Designing a nanobody against a Helicobacter transcriptional terminator

The target is a nucleic acid binding transcriptional terminator from Helicobacter, or possibly one domain of it.

Target sequence: MKKEKSVIVRFYSAKSIRMCITCKNRFLQSKLIRFKAGETKLSPYNGIGRSFYICNECLIKPKTVNHIKKYIKHNEDIKEQLKEITQIWQVSKK

Starting nanobody, numbered sequentially along the chain: QVQLQESGGGLVQAGGSLRLSCAASGSSIRNGFMGWYRQAPGKQREFVAISYDGGARYAGSVKGRFTISRDNAKNTVYLQMNSLEPEDTAVYYCNVWDNGDKYWGQGTQVTVSA

Predicted structure:
Amino acid sequence: MKKEKSVIVRFYSAKSIRMCITCKNRFLQSKLIRFKAGETKLSPYNGIGRSFYICNECLIKPKTVNHIKKYIKHNEDIKEQLKEITQIWQVSKK
Amino acid sequence: QVQLQESGGGLVQAGGSLRLSCAASGSSIRNGFMGWYRQAPGKQREFVAISYDGGARYAGSVKGRFTISRDNAKNTVYLQMNSLEPEDTAVYYCNVWDNGDKYWGQGTQVTVSA
């Protein structure tokens, strides 16, 4: 009896909460931009493997590049890659 | 390596509709950034629409008229273009991001006449 309740609660979660790697605040996953971890280039998440999240406000913060470096194996041109993704995100509307 | 093939461009009168397709091969693109850009003569390539995990986003000039969608089983992204205007005349390019690399199609011409 002691273990069935936690399993039921877990399956009832309809929305995921994730943390922005920069500000450490928690958001609905739908409010965050999701990136692929473990690669040598900064890339949007492709559905495979580990990922990390950045909120809209932190995309433009200079310190975010330093936080990204913890998730990318070979630090190539992270600053320029982040700038490109941020520009798409900021000029677009849902 | 990812290869992209656009189709569906052509000549249409103002107020008309077209549906562009971009078929991808060489990689599965289920949840990545897939999108459309366009370039009119004498202008820089500009963002049109992007499909991503959790939704879609549009340039303000096309929002409400254009709809991006994807069919993961066919590895294909679509751009439904409604209420076309002469200002929509451009070469439309499909774009895919895969593992940090960006891939571009060859483009398809859309011409909207008055």

All structures here are modelled, so every effect on binding is a prediction rather than a measurement.

1. We begin with W97I/K102E, both in the nanobody's CDR3. Trp97 rests against the target's Pro44, Glu84, Ile85 and Ile88, and Lys102 forms a salt bridge with that same Glu84. The design ranks far lower than the start, and no reliable complex emerges. Losing a broad ring and placing an acid near Glu84 could each be responsible.

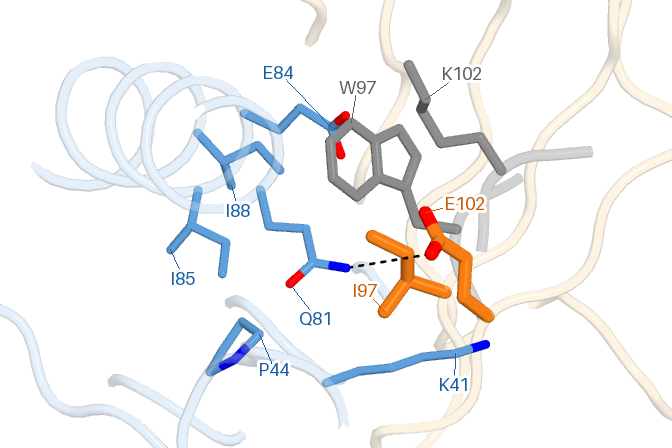
W97I/K102E near target Pro44, Glu84, Ile85 and Ile88, with old side chains gray, new ones orange and target residues blue. Only one of the repeated predictions is pictured each time, with dashes for its possible hydrogen bonds; a bond that most other predictions lack is treated as absent in the text.

2. Next comes F33L/W97Y. Phe33, in CDR1, touches the target's Pro44, Ile85 and Trp89, sharing a hydrophobic patch with Trp97. The pair is computed to be strongly unfavorable. The nanobody's placement becomes uncertain, perhaps because two smaller side chains cannot cover that patch.

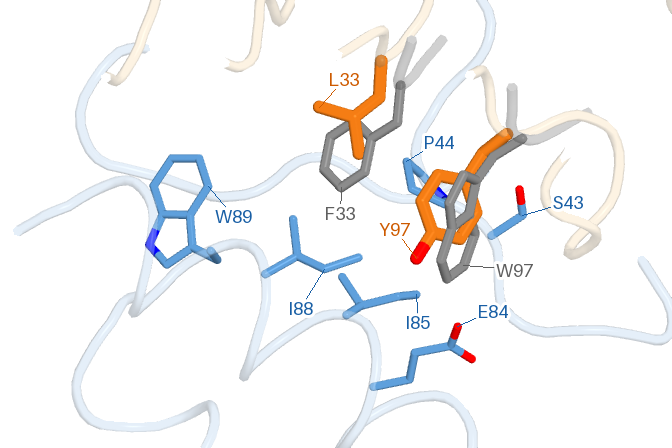
F33L/W97Y with target Pro44, Ile85, Ile88 and Trp89.

3. In I50L/N99E, the CDR2 residue Ile50 starts against target Ile88, while Asn99 in CDR3 hydrogen-bonds to target Asn46. This design ranks higher and becomes the current lead. Leu50 now meets the target's Trp89, and Glu99 lies near its Glu39, a pairing of like charges. A better fit for leucine may outweigh that repulsion, but the contacts don't settle it.

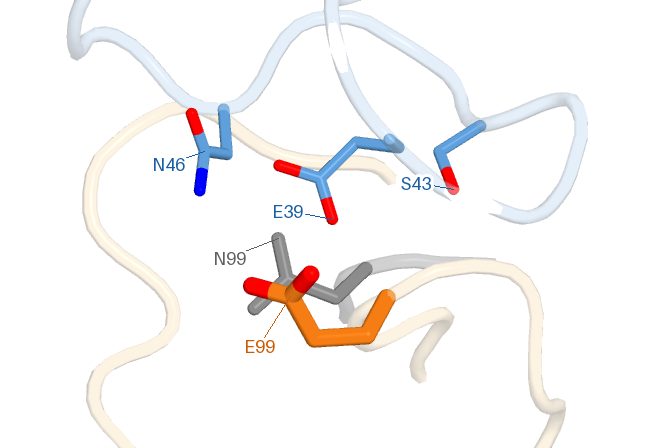
N99E among target Glu39, Ser43 and Asn46.

4. L50G/A56K alters CDR2, where Leu50 leans on target Trp89 and Ala56 only grazes target Lys94. The modelled interaction gets much weaker. Gly50 makes no lasting contact, Lys56 brushes target Lys93, and the nanobody's Arg57 loses contacts with target Ser92. Both a hydrophobic gap and an extra positive charge near lysines are plausible causes.

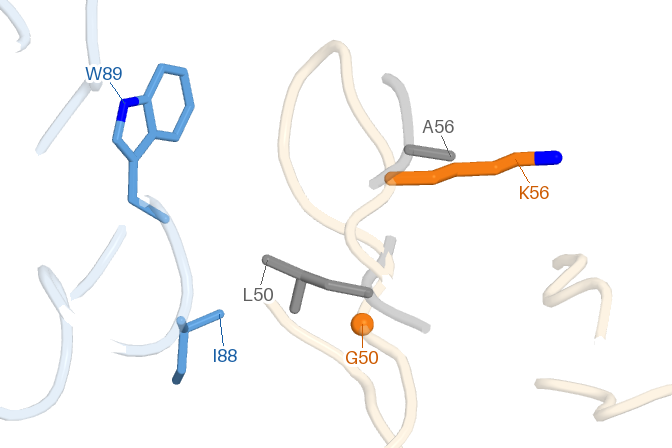
L50G/A56K with target Ile88 and Trp89.

5. E99Q/G100H changes the middle of CDR3, with Glu99 near target Glu39 and the Gly100 backbone hydrogen-bonded to target Ser43. It is predicted to diminish binding sharply, leaving no dependable binding mode. Glutamine should relieve the charge repulsion, so suspicion falls on histidine crowding the loop, though neither is tested alone.

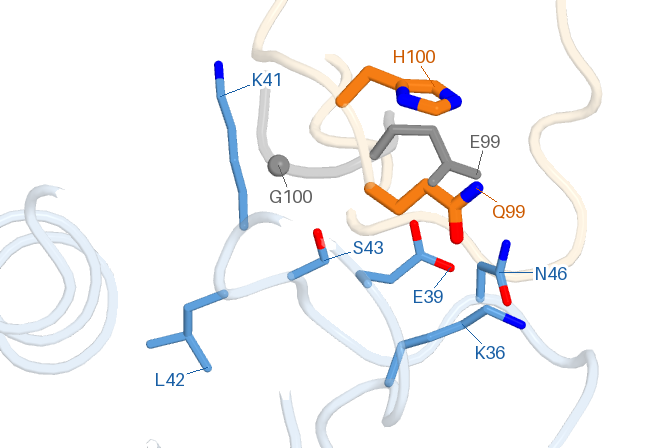
E99Q/G100H overlaid on the earlier design's pose, near target Glu39, Lys41 and Ser43.

6. For G54Q/Y58W we return to CDR2. Gly54 has no regular partner, and Tyr58 pairs backbone to backbone with target Lys93. The ranking is essentially unchanged, so the current lead stays. Gln54 reaches the target's Gln29 and the backbone of Ser30 and Leu32, while Trp58 keeps the pairing and touches target Lys94. More contacts need not mean a better design.

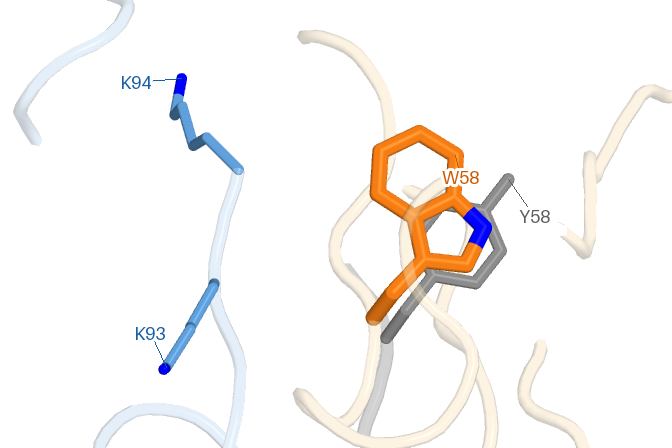
Y58W beside target Lys93 and Lys94.

7. D53N/D101A replaces two acids. Asp53 in CDR2 forms a salt bridge with target Arg34 and touches Tyr45, and Asp101 in CDR3 forms another with target Lys41. The pair is predicted to boost binding, and we carry it forward. Asn53 lies against Arg34 and hydrogen-bonds to its backbone, while Ala101 has no consistent partner. In CDR1, Asn31 gains target Asn46 and Phe33 gains target Ile33. The salt bridges were probably worth less than this closer fit.

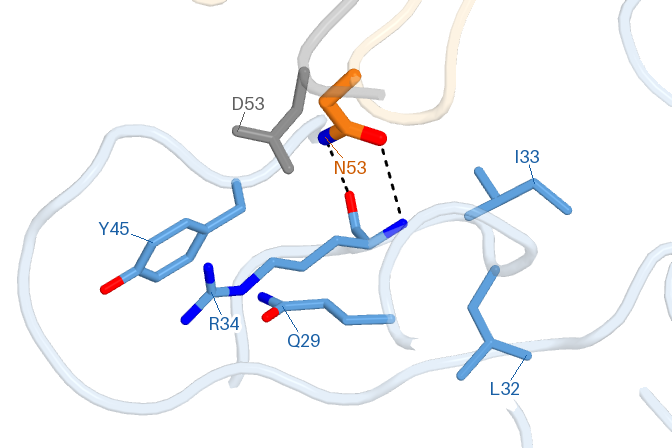
D53N with target Leu32, Ile33, Arg34 and Tyr45.

8. With G100E/K102Y, the starting contacts are Gly100's backbone bond to target Ser43 and Lys102's salt bridge to target Glu84. The design ranks far below the current lead, and the model finds no convincing arrangement. Position 100 may lack room for glutamate, and tyrosine cannot supply lysine's charge.

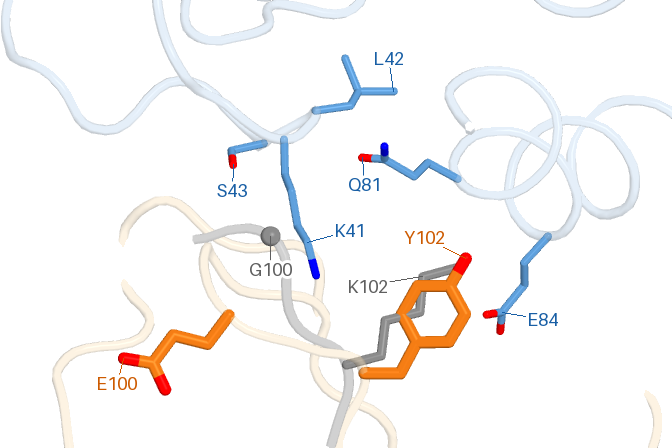
G100E/K102Y overlaid on the earlier design's pose, near target Lys41, Ser43 and Glu84.

9. D98V/E99D concerns two CDR3 residues that now only skim the target, Asp98 at Pro44 and Glu99 at Ser43. The modelled interaction gets stronger, making this the current lead. Val98 remains peripheral, but the Asp99 backbone hydrogen-bonds to Ser43. Elsewhere, Phe33 reaches target Phe35, and Asn53 and Lys102 bond to the backbone of target Leu32 and Gln81, respectively. The gain may come from a better seated loop.

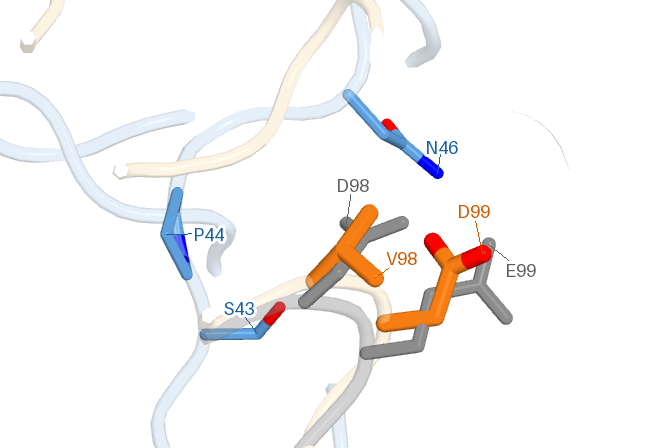
D98V/E99D alongside target Ser43, Pro44 and Asn46.

10. Now consider F33S/R57W. Phe33 sits among the target's Ile33, Phe35, Pro44 and Ile85, while Arg57 in CDR2 lies along target Trp89 and hydrogen-bonds to Ser92. The result is computed to be highly unfavorable. The nanobody docks differently, with Ser33 disengaged and Trp57 on the patch Phe33 once held. This suggests that the patch attracts an aromatic ring, even from another loop.

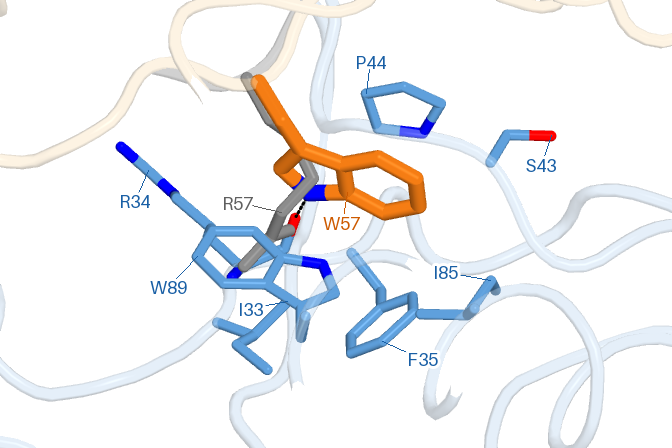
R57W with target Ile33, Phe35, Pro44 and Trp89, the previous binder overlaid on the new pose.

11. G54E/G100S gives side chains to two glycines, whose backbones bond to target Lys94 and Ser43, respectively. This design ranks lower. Glu54 moves against target Ser30, and Ser100 bonds to target Lys41 and Ser43. Meanwhile Asn31 loses target Asn46, and the framework's Phe47 loses target Val91. Those losses may outweigh the new bonds.

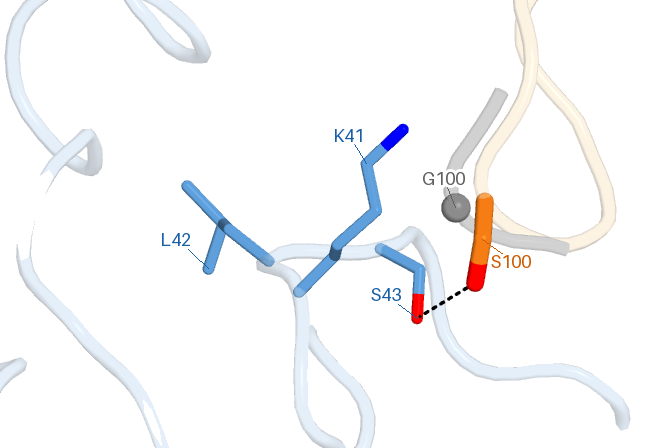
G100S next to target Lys41, Leu42 and Ser43.

12. F33S/D99G takes Phe33 from its hydrophobic patch and replaces Asp99, whose backbone bonds to target Ser43. Predicted binding is greatly diminished. The nanobody shifts, with Ser33 just brushing target Pro44 and Tyr45, and Gly99 hardly reaching target Glu39. The missing ring is a likely cause, although glycine may also loosen CDR3.

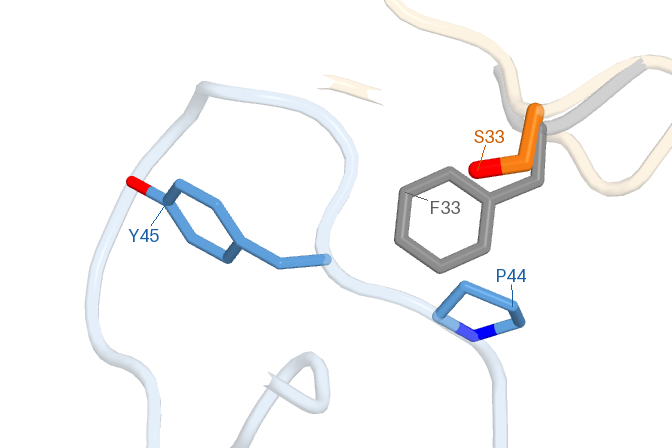
F33S near target Pro44 and Tyr45, the previous binder overlaid on the new pose.

13. In N53E/W97Y, Asn53 begins bonded to the backbone of target Leu32 and Arg34. Trp97 now spans the target's Phe35, Leu42, Ser43, Pro44 and Ile85, and bonds to the Leu42 backbone. The modelled interaction gets weaker. In a shifted pose, Glu53 moves to target Tyr45, Asn46 and Gly47, while Tyr97 keeps the Leu42 bond but loses Phe35. Glutamate lacks asparagine's amide donor, and the smaller ring may fill the patch less well.

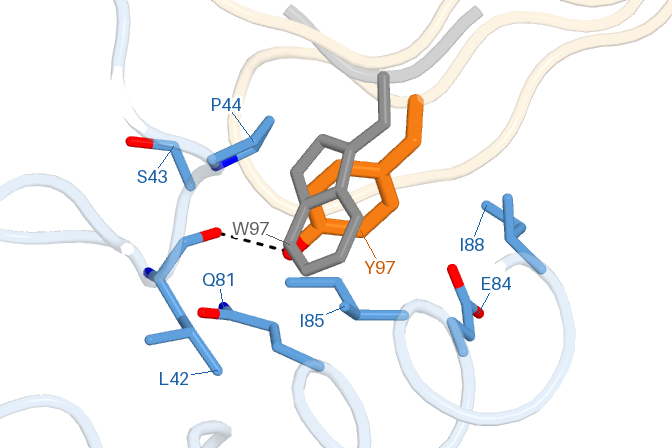
W97Y with target Leu42, Pro44, Glu84, Ile85 and Ile88.

14. F33Y/V98I adds a hydroxyl to Phe33, in the hydrophobic patch, and enlarges Val98, which lightly touches target Ser43. The design ranks much lower. Tyr33 bonds to the backbone of target Arg34 but leaves Phe35 and Ile85, the nanobody shifts, and Asn53 loses its backbone partners. Since Ile98 stays peripheral, the hydroxyl is the likelier disturbance.

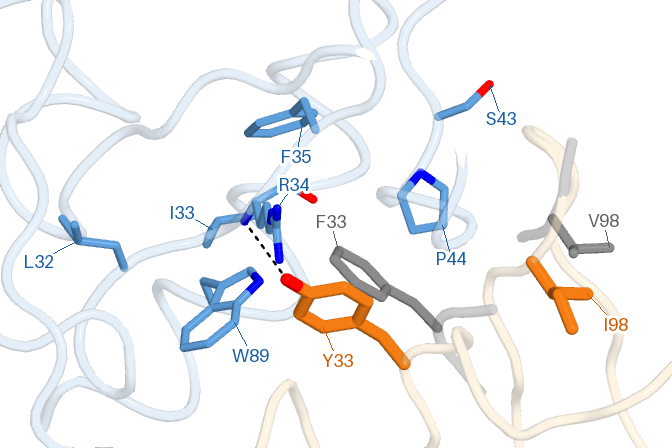
F33Y/V98I with target Ile33, Arg34, Phe35, Pro44 and Trp89.

15. D99N/G100S changes both CDR3 residues whose backbones bond to target Ser43. The computed effect is about neutral, and we keep the current lead. Asn99 loses its bond, while Ser100 retains its own and adds bonds to target Glu39 and Lys41. Serine evidently can fit here, which hints that Glu54 contributed to the decline in design 11.

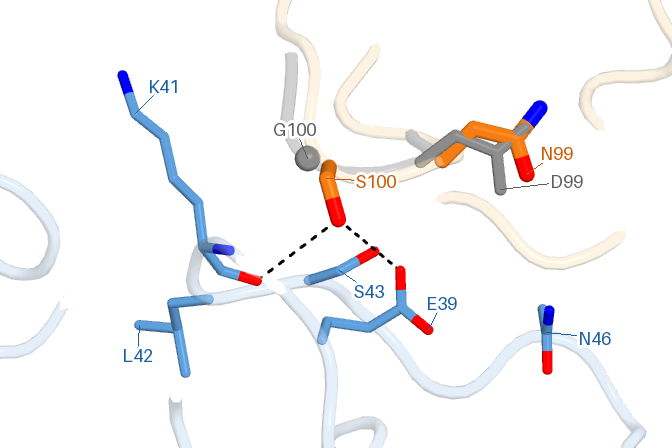
D99N/G100S among target Glu39, Lys41 and Ser43.

16. R57E/D99S reverses the charge of Arg57, which contacts target Trp89 and Ser92, and replaces Asp99 beside target Ser43. This is computed to be very unfavorable, with no trustworthy complex. Glutamate cannot reproduce arginine's reach or donate its hydrogen bonds, though Ser99 may share the blame.

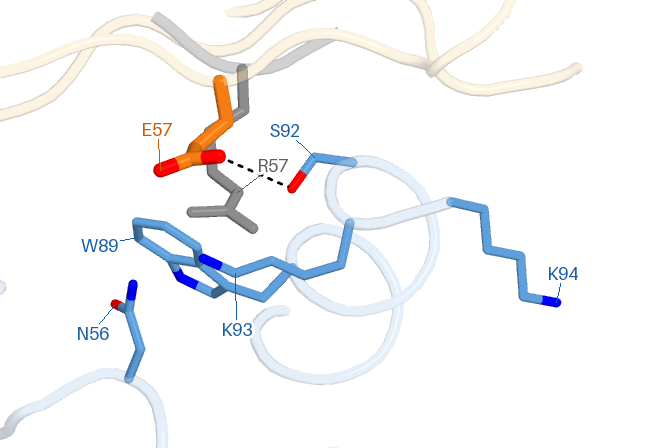
R57E with target Trp89, Ser92, Lys93 and Lys94.

17. F33S/L50N puts polar residues in place of Phe33, on the patch around target Phe35, and Leu50, against target Trp89. It ranks far lower. The nanobody has no well-defined position, probably because two hydrophobic contacts go at once.

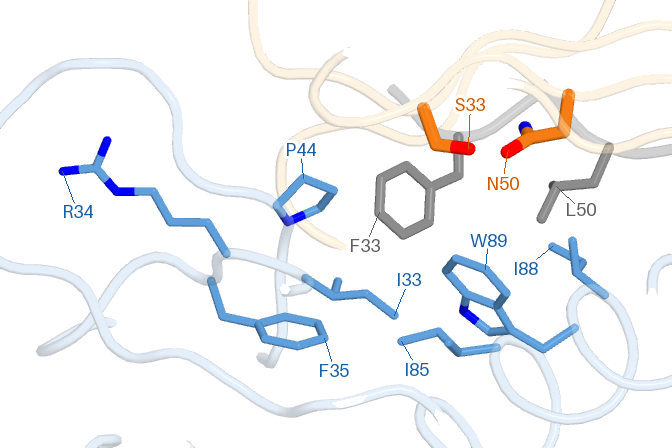
F33S/L50N with target Ile33, Phe35, Pro44, Ile85 and Trp89.

The best overall is design 9, which carries I50L/D53N/D98V/N99D/D101A. It ranks far higher than the start, and its interface is predicted with confidence.

Final sequence: QVQLQESGGGLVQAGGSLRLSCAASGSSIRNGFMGWYRQAPGKQREFVALSYNGGARYAGSVKGRFTISRDNAKNTVYLQMNSLEPEDTAVYYCNVWVDGAKYWGQGTQVTVSA

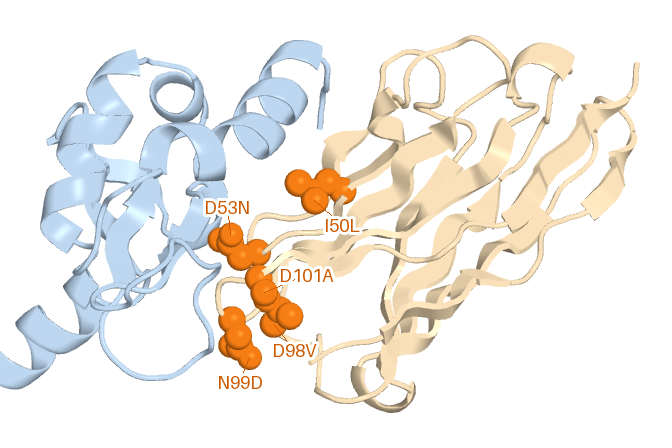
The whole final complex, with the target pale blue, the nanobody pale orange and side chains that differ from the start as orange spheres.

So what does this target want? Substitutions always came in pairs, so individual preferences are inferences. The predictions favor the nanobody's Phe33 and Trp97 on the hydrophobic surface around target Phe35, Pro44 and Ile85, with Leu50 against target Trp89 and Phe47 against target Ile88 and Val91. Around that core, they favor a neutral amide at 53 for the backbone of target Leu32 and Arg34, arginine at 57 for target Ser92, and lysine at 102 for target Glu84. Along target Ser43, backbone bonds seem to matter most, with a short polar residue at 99 and glycine or serine at 100.

The predictions argue against smaller or more polar residues at 33 and 50, and against replacing Trp97, Arg57 or Lys102. They also disfavor bulk at 100 and glutamate at 53 or 54. Salt bridges to the target's Arg34 and Lys41 appear dispensable, and extra hydrogen bonds bring no predicted benefit when the hydrophobic core is displaced.